The target was a HIT domain-containing protein from the PVC group, shown here as what may be a single domain: MNDCIFCKIVKGEIPSAKVYEDEQCLAFLDIGPLSWGHTLIVPKKHYERITEMPADEVAALSSVIPKLAAAVIKATDAEGLNVLQNNGRVSGQAVPHLHVHLIPRHAGDGLGYRWNAKSYPKGEMDRYHKKILGALG

The starting design was a 66-residue minibinder: GISKEEVFSRIATETPEEIKEYFEENGVKDREELEELLLELMREAAKEGDWDAYRKLIKLYQYFFQ

Here is the predicted structure of the unmutated complex.
Amino acid sequence: MNDCIFCKIVKGEIPSAKVYEDEQCLAFLDIGPLSWGHTLIVPKKHYERITEMPADEVAALSSVIPKLAAAVIKATDAEGLNVLQNNGRVSGQAVPHLHVHLIPRHAGDGLGYRWNAKSYPKGEMDRYHKKILGALG
Amino acid sequence: GISKEEVFSRIATETPEEIKEYFEENGVKDREELEELLLELMREAAKEGDWDAYRKLIKLYQYFFQ
């Protein structure tokens, strides 16, 4: 909490290149961008993962995405945009404070998901379908 | 103590472990003093528009406090 870099940015203890602020969230430029204009949106309260964040607060955070995304696309002449939220170090979350990436995309930029689609072996799709339904309760 | 200019020079080329040794050799052992120094350097880097130094200082902060 007090040692979290994003919390310090939210509190104004260290500066950022801010682009948006309201009572619940702050948006600022990523200083190690994947492409120019790469922007972060963070909740002002410290949550590490989306599974820990109350649904109404997720909704408030998400509500600013369309306007910020449009501004980022316009400013960068982006051909596309990723809206990406990573949970856990394995998924690429380097700072343990929830943040949404807005990443401008251009043809041939070398970024992206490696979409190595798989096919389920017989019966495995049904098995995972049931497992997820069971975890939901 | 610690020279801000020396820290800026060292973060360009040294690992956090090497910089930690520099701090210890120059008497910075108080956690609060170290934190205040790093935050001040981050503010200075941002004020000068040196976002590369700012990013390196954040990594150094995370090394010590995270």

The target site combined nonpolar residues, including Ile5, Ile14, Pro15 and Ile31, with the charged Asp3, Lys8 and Glu13. The binder faced it with helices 3 and 4. Each candidate was made from the best design so far, called the reference, and replaced it only if it did better. All structures and outcomes here were computed rather than measured, and real binding may differ.

## Candidate 1: E35Q

With E35Q, the binder was predicted to far outperform the starting design. Glu35, in helix 3, had formed a salt bridge with target Lys8, whereas Gln35 hydrogen-bonded to target Asp3. Binder Tyr61 also left Lys8 and gained a hydrogen bond to the Asp3 backbone. A neutral amide probably suited this acidic neighbour better than another negative charge. The edit was kept.

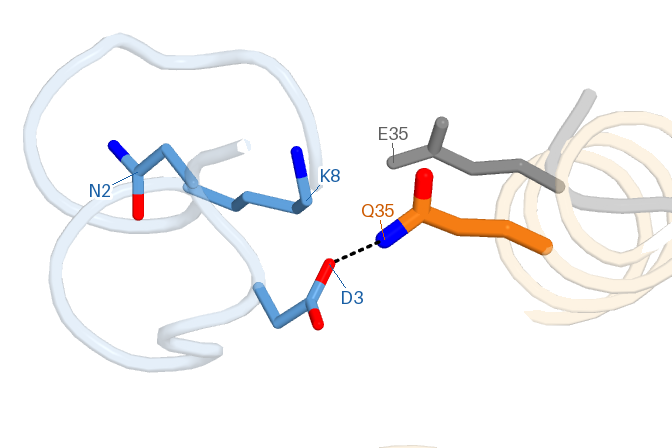
E35Q near target Asp3 and Lys8, with the old side chain gray, the new one orange and target residues blue. Throughout, dashed lines are the polar contacts of just the one model drawn; the text counts only contacts that most of the models share.

## Candidate 2: R55W+Y61L

R55W+Y61L was a large predicted regression from the reference. In helix 4, Arg55 had rested against target Ile31, while Tyr61 had touched target Asp3 and Ile5. The edited binder could not be placed reliably. Leucine cannot supply the tyrosine's hydrogen bond, but the bulky Trp55 may also have contributed.

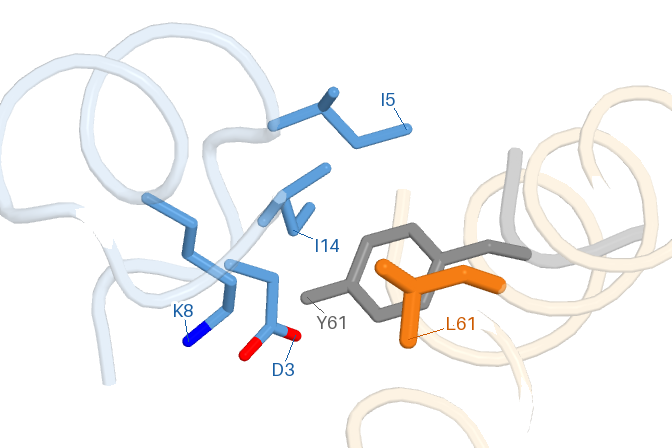
Y61L beside target Asp3, Ile5, Lys8 and Ile14.

## Candidate 3: Q35D+R55V+F65R

The complex bearing Q35D+R55V+F65R was expected to be much looser than the reference. Asp35 made no lasting contact, while Val55 still met target Ile31. Arg65 added a salt bridge to target Asp3, which Phe65 had simply touched, but brought positive charge near target Lys8. The binder shifted, and its Met42 left target Ile5 and Ile14. Either new charge could have been responsible, though neither was tested alone.

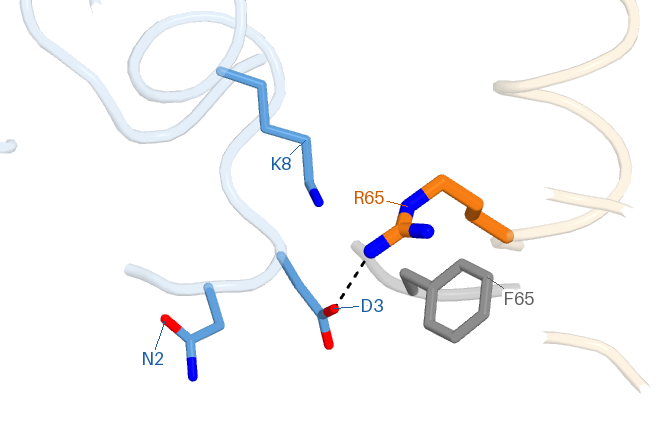
F65R with target Asn2, Asp3 and Lys8.

## Candidate 4: D52E+Y54F+Q62M

The D52E+Y54F+Q62M change was roughly neutral for predicted binding and was not kept. Among these helix 4 positions, 52 had no consistent target contact with either side chain. Phe54 lost the tyrosine's hydrogen bond to the target Pro15 backbone but lay against Ile14, Pro15 and Ile31. Met62 settled onto target Ala94 and Val95, which Gln62 had only grazed. The hydroxyl at 54 may have been dispensable, or its loss offset by the new packing.

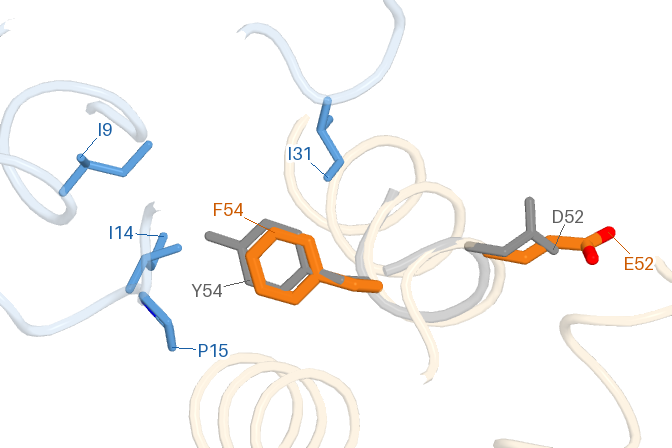
Y54F and D52E with target Ile9, Ile14, Pro15 and Ile31.

## Candidate 5: R31H+Y61N+F65N

For R31H+Y61N+F65N, predicted affinity fell sharply. The replaced residues had all engaged target Asp3: Arg31 through a salt bridge from helix 3, Tyr61 through hydrogen bonding and packing, and Phe65 through packing. No dependable binding arrangement emerged, perhaps because so much around Asp3 changed at once.

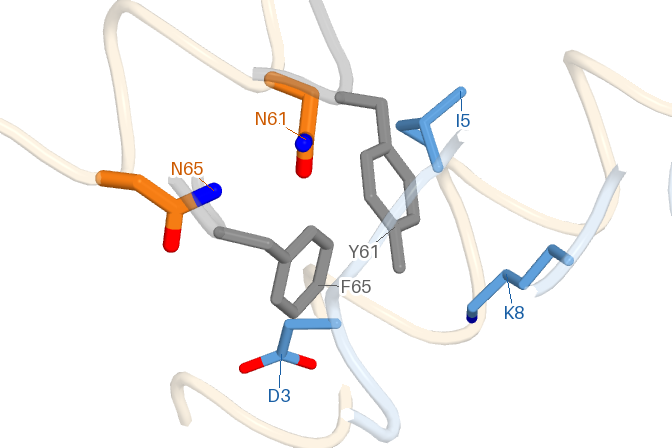
Y61N and F65N near target Asp3, Ile5 and Lys8.

## Candidate 6: Y54I+Y61R+Q62F

Y54I+Y61R+Q62F left the reference the better predicted binder by far. It removed the tyrosines that bonded to the target backbone at Pro15 and Asp3, and added a ring where Gln62 had skimmed target Ala94 and Val95. The new complex was too uncertain to show which edit mattered.

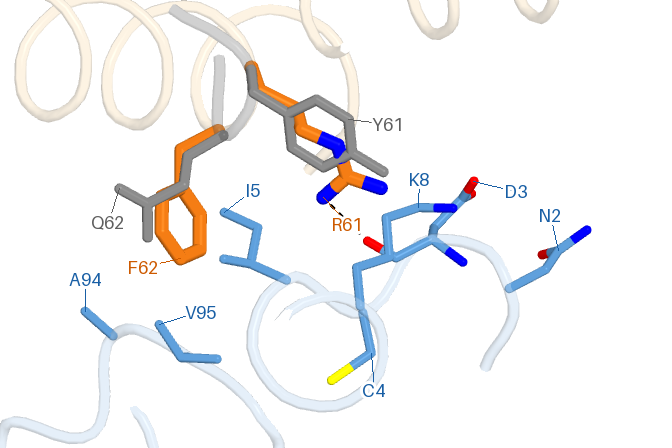
Y61R and Q62F with target Asp3, Ile5, Lys8, Ala94 and Val95.

## Candidate 7: I58F+Q62M

I58F+Q62M was a predicted improvement on the reference. In helix 4, Phe58 kept the isoleucine's contact with target Ile5 and also reached Phe6. Met62 made firmer contact with target Val95 than glutamine had. Fuller coverage of nonpolar surface plausibly explained the gain, although binder Tyr54 lost its packing against target Pro15. Neither edit was isolated, and both were carried forward.

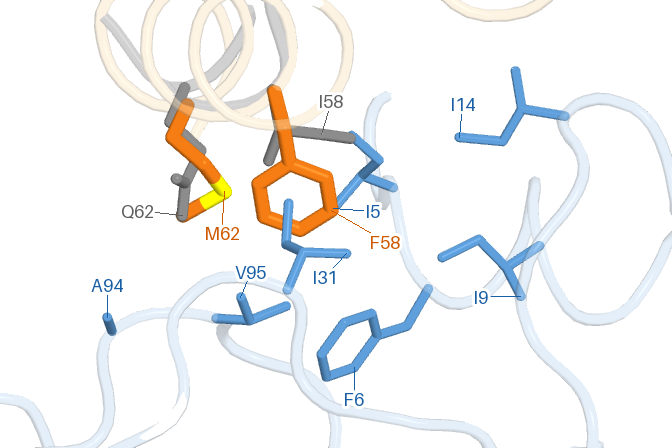
I58F and Q62M near target Ile5, Phe6, Ala94 and Val95.

## Candidate 8: Y61K

The complex with Y61K was expected to be far weaker than the reference. A flexible, positive chain replaced the ring that had covered target Ile5 and bonded to the Asp3 backbone, and the binder found no convincing placement. This lone edit pointed to position 61 as an anchor.

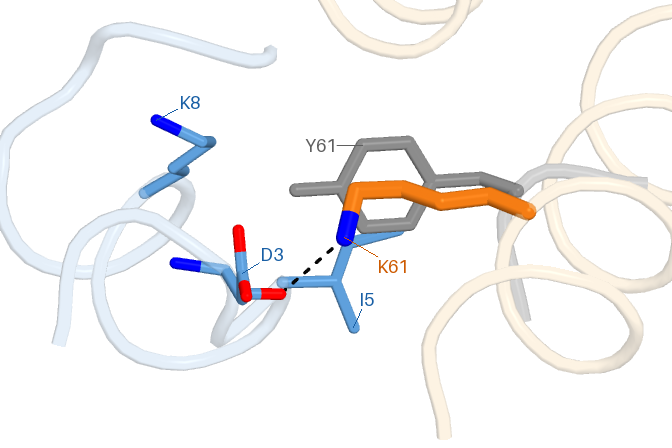
Y61K beside target Asp3, Ile5 and Lys8.

## Candidate 9: R31Y+R43W+Q66R

The R31Y+R43W+Q66R change badly hurt predicted binding. Binder Arg31 had paired with target Asp3, and Arg43, also in helix 3, had hydrogen-bonded to the target Glu13 backbone. The binder's terminal Gln66 had bonded to the Asp3 backbone and touched target Pro96. Disrupting these polar links may have been costly, but no trustworthy structure was available to check.

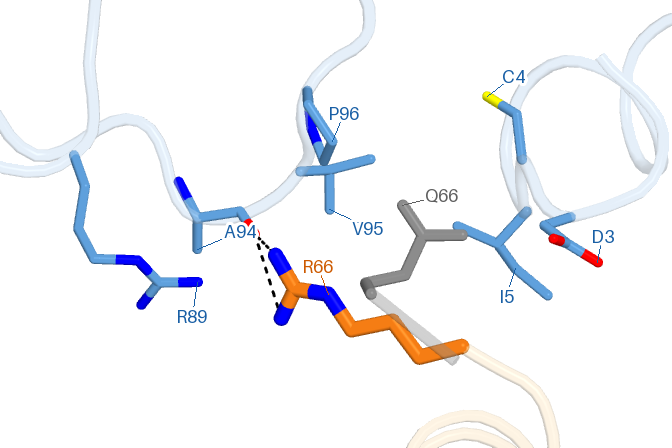
Q66R with target Asp3, Cys4, Ile5, Arg89 and Pro96.

## Candidate 10: Y54L+Y61F

Y54L+Y61F sent computed affinity steeply down. Leu54 still touched target Ile31, and Phe61 met target Ile5 and Lys8, but the tyrosines' hydrogen bonds were gone, as was binder Arg43's bond to target Glu13. Since candidate 4 had tolerated Phe54, the likelier causes were the missing ring at 54 or the missing hydroxyl at 61.

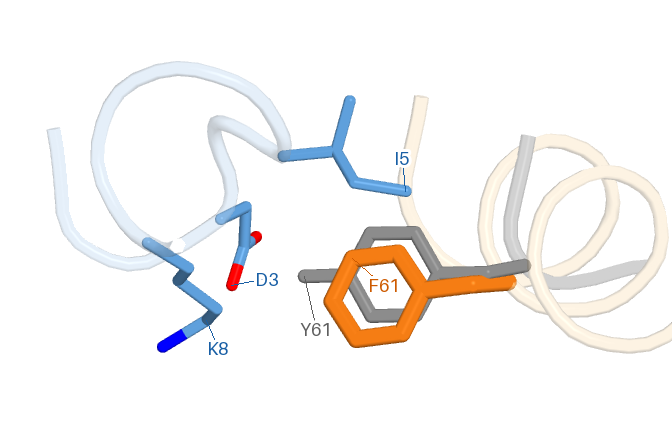
Y61F near target Asp3, Ile5 and Lys8.

## Candidate 11: Y61R

Against Y61R, the reference remained much the stronger predicted binder. The tyrosine's contacts with target Asp3 and Ile5 gave way to an unresolved interface. Arginine can donate hydrogen bonds, so that ability alone seemed insufficient. Like lysine, it lacks an aromatic ring and may have been repelled by target Lys8.

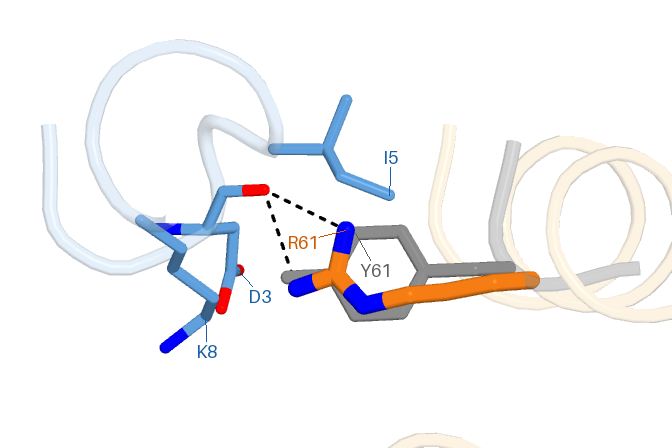
Y61R alongside target Asp3, Ile5 and Lys8.

## Candidate 12: L39I+M42F+Y61W

L39I+M42F+Y61W was a large predicted advance over the reference. Trp61 preserved the hydrogen bond to the target Asp3 backbone and extended its packing beyond Asp3 and Ile5 to Lys8 and Ile14. In helix 3, Phe42 covered target Ile5 and Ile14 as methionine had, while Ile39 retained Ile14 but gave up Lys8. The larger rings probably filled the interface better, though no edit could take sole credit. All three were kept.

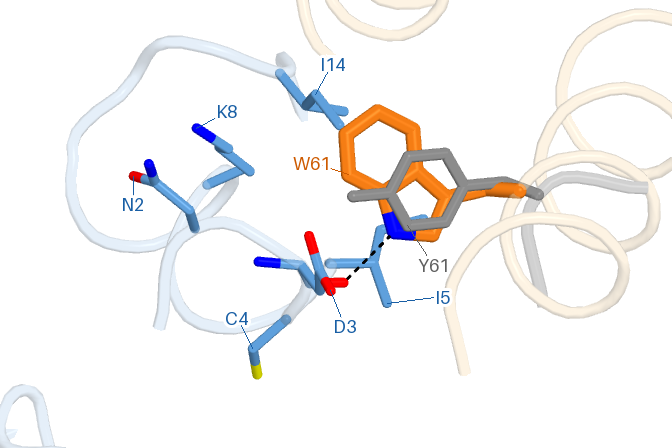
Y61W with target Asp3, Ile5, Lys8 and Ile14.

## Candidate 13: F42W

The F42W complex was modelled as far looser than the reference. Trp42 still reached target Ile5 and Ile14, but binder Trp61 lost contact with both. The extra bulk apparently crowded Trp61 off the nonpolar patch.

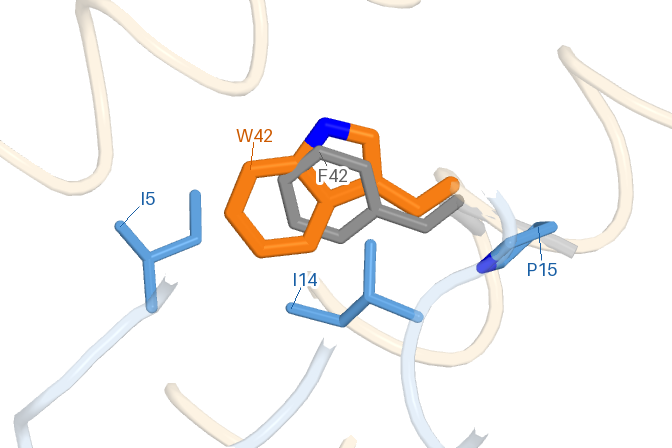
F42W near target Ile5, Ile14 and Pro15.

## Candidate 14: F42L

The F42L change weakened predicted binding. Leu42 touched target Ile14 but no longer Ile5. Binder Trp61 also lost target Ile14, and binder Tyr54 stopped packing against target Pro15. Leucine seemed too small to support the surrounding rings.

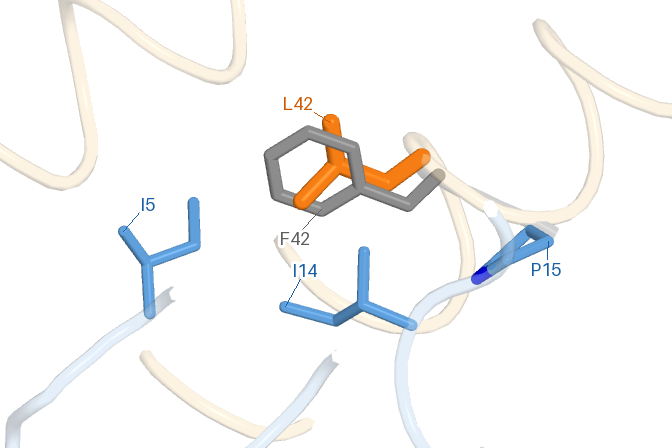
F42L beside target Ile5, Ile14 and Pro15.

## Candidate 15: R55K

With R55K, computed affinity stayed about level. Lys55 leaned on target Ile31 just as arginine had, suggesting that either long side chain could serve. The reference retained Arg55.

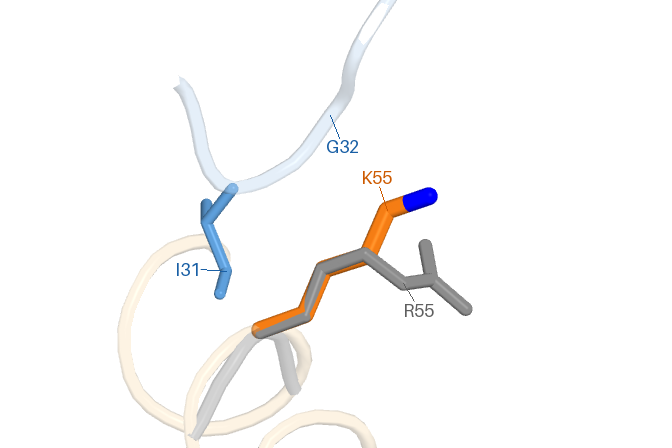
R55K with target Ile31 and Gly32.

## Candidate 16: Q35Y

The binder with Q35Y was predicted to trail the reference. Gln35 had hydrogen-bonded to target Asp3 and the Asn2 backbone, while Tyr35 bonded to target Lys8 and Glu13. Binder Trp61 lost target Ile14, and binder Gln66 lost its packing against target Asp3 and Cys4. As in candidate 1, position 35 seemed more useful when it engaged Asp3 than Lys8.

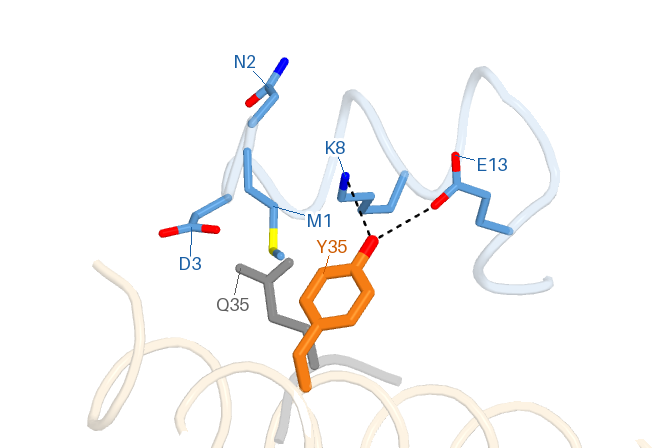
Q35Y near target Asn2, Asp3, Lys8 and Glu13.

## The resulting design

The best design came from candidate 12: GISKEEVFSRIATETPEEIKEYFEENGVKDREELQELLIELFREAAKEGDWDAYRKLFKLWMYFFQ

It carried E35Q+L39I+M42F+I58F+Y61W+Q62M and was predicted to bind far better than the start, with a confidently modelled interface.

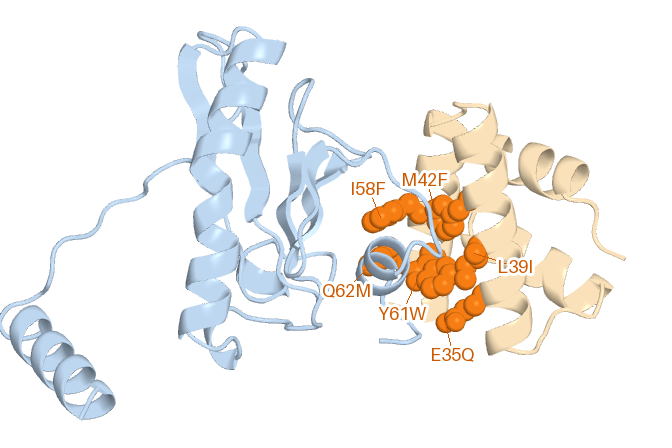
The whole final complex, with the target pale blue, the binder pale orange and side chains that differ from the start as orange spheres.

## What the target wanted

The predictions favored a cluster of aromatic binder residues over the target's nonpolar patch. Position 61 did best with a ring that could also hydrogen-bond to the target Asp3 backbone, as tyrosine and tryptophan did. Position 42 preferred phenylalanine over target Ile5 and Ile14. A ring at 54 covered target Pro15 and Ile31, while Phe58 and Met62 together extended coverage to target Phe6 and Val95.

Around that core, the favored binder engaged target Asp3 with neutral Gln35 and positive Arg31, and the target Glu13 backbone with Arg43, although neither arginine was tested alone. Position 55 accepted arginine or lysine. The predictions argued against a positive side chain at 61, an acid or tyrosine at 35, and either the smaller leucine or the larger tryptophan at 42.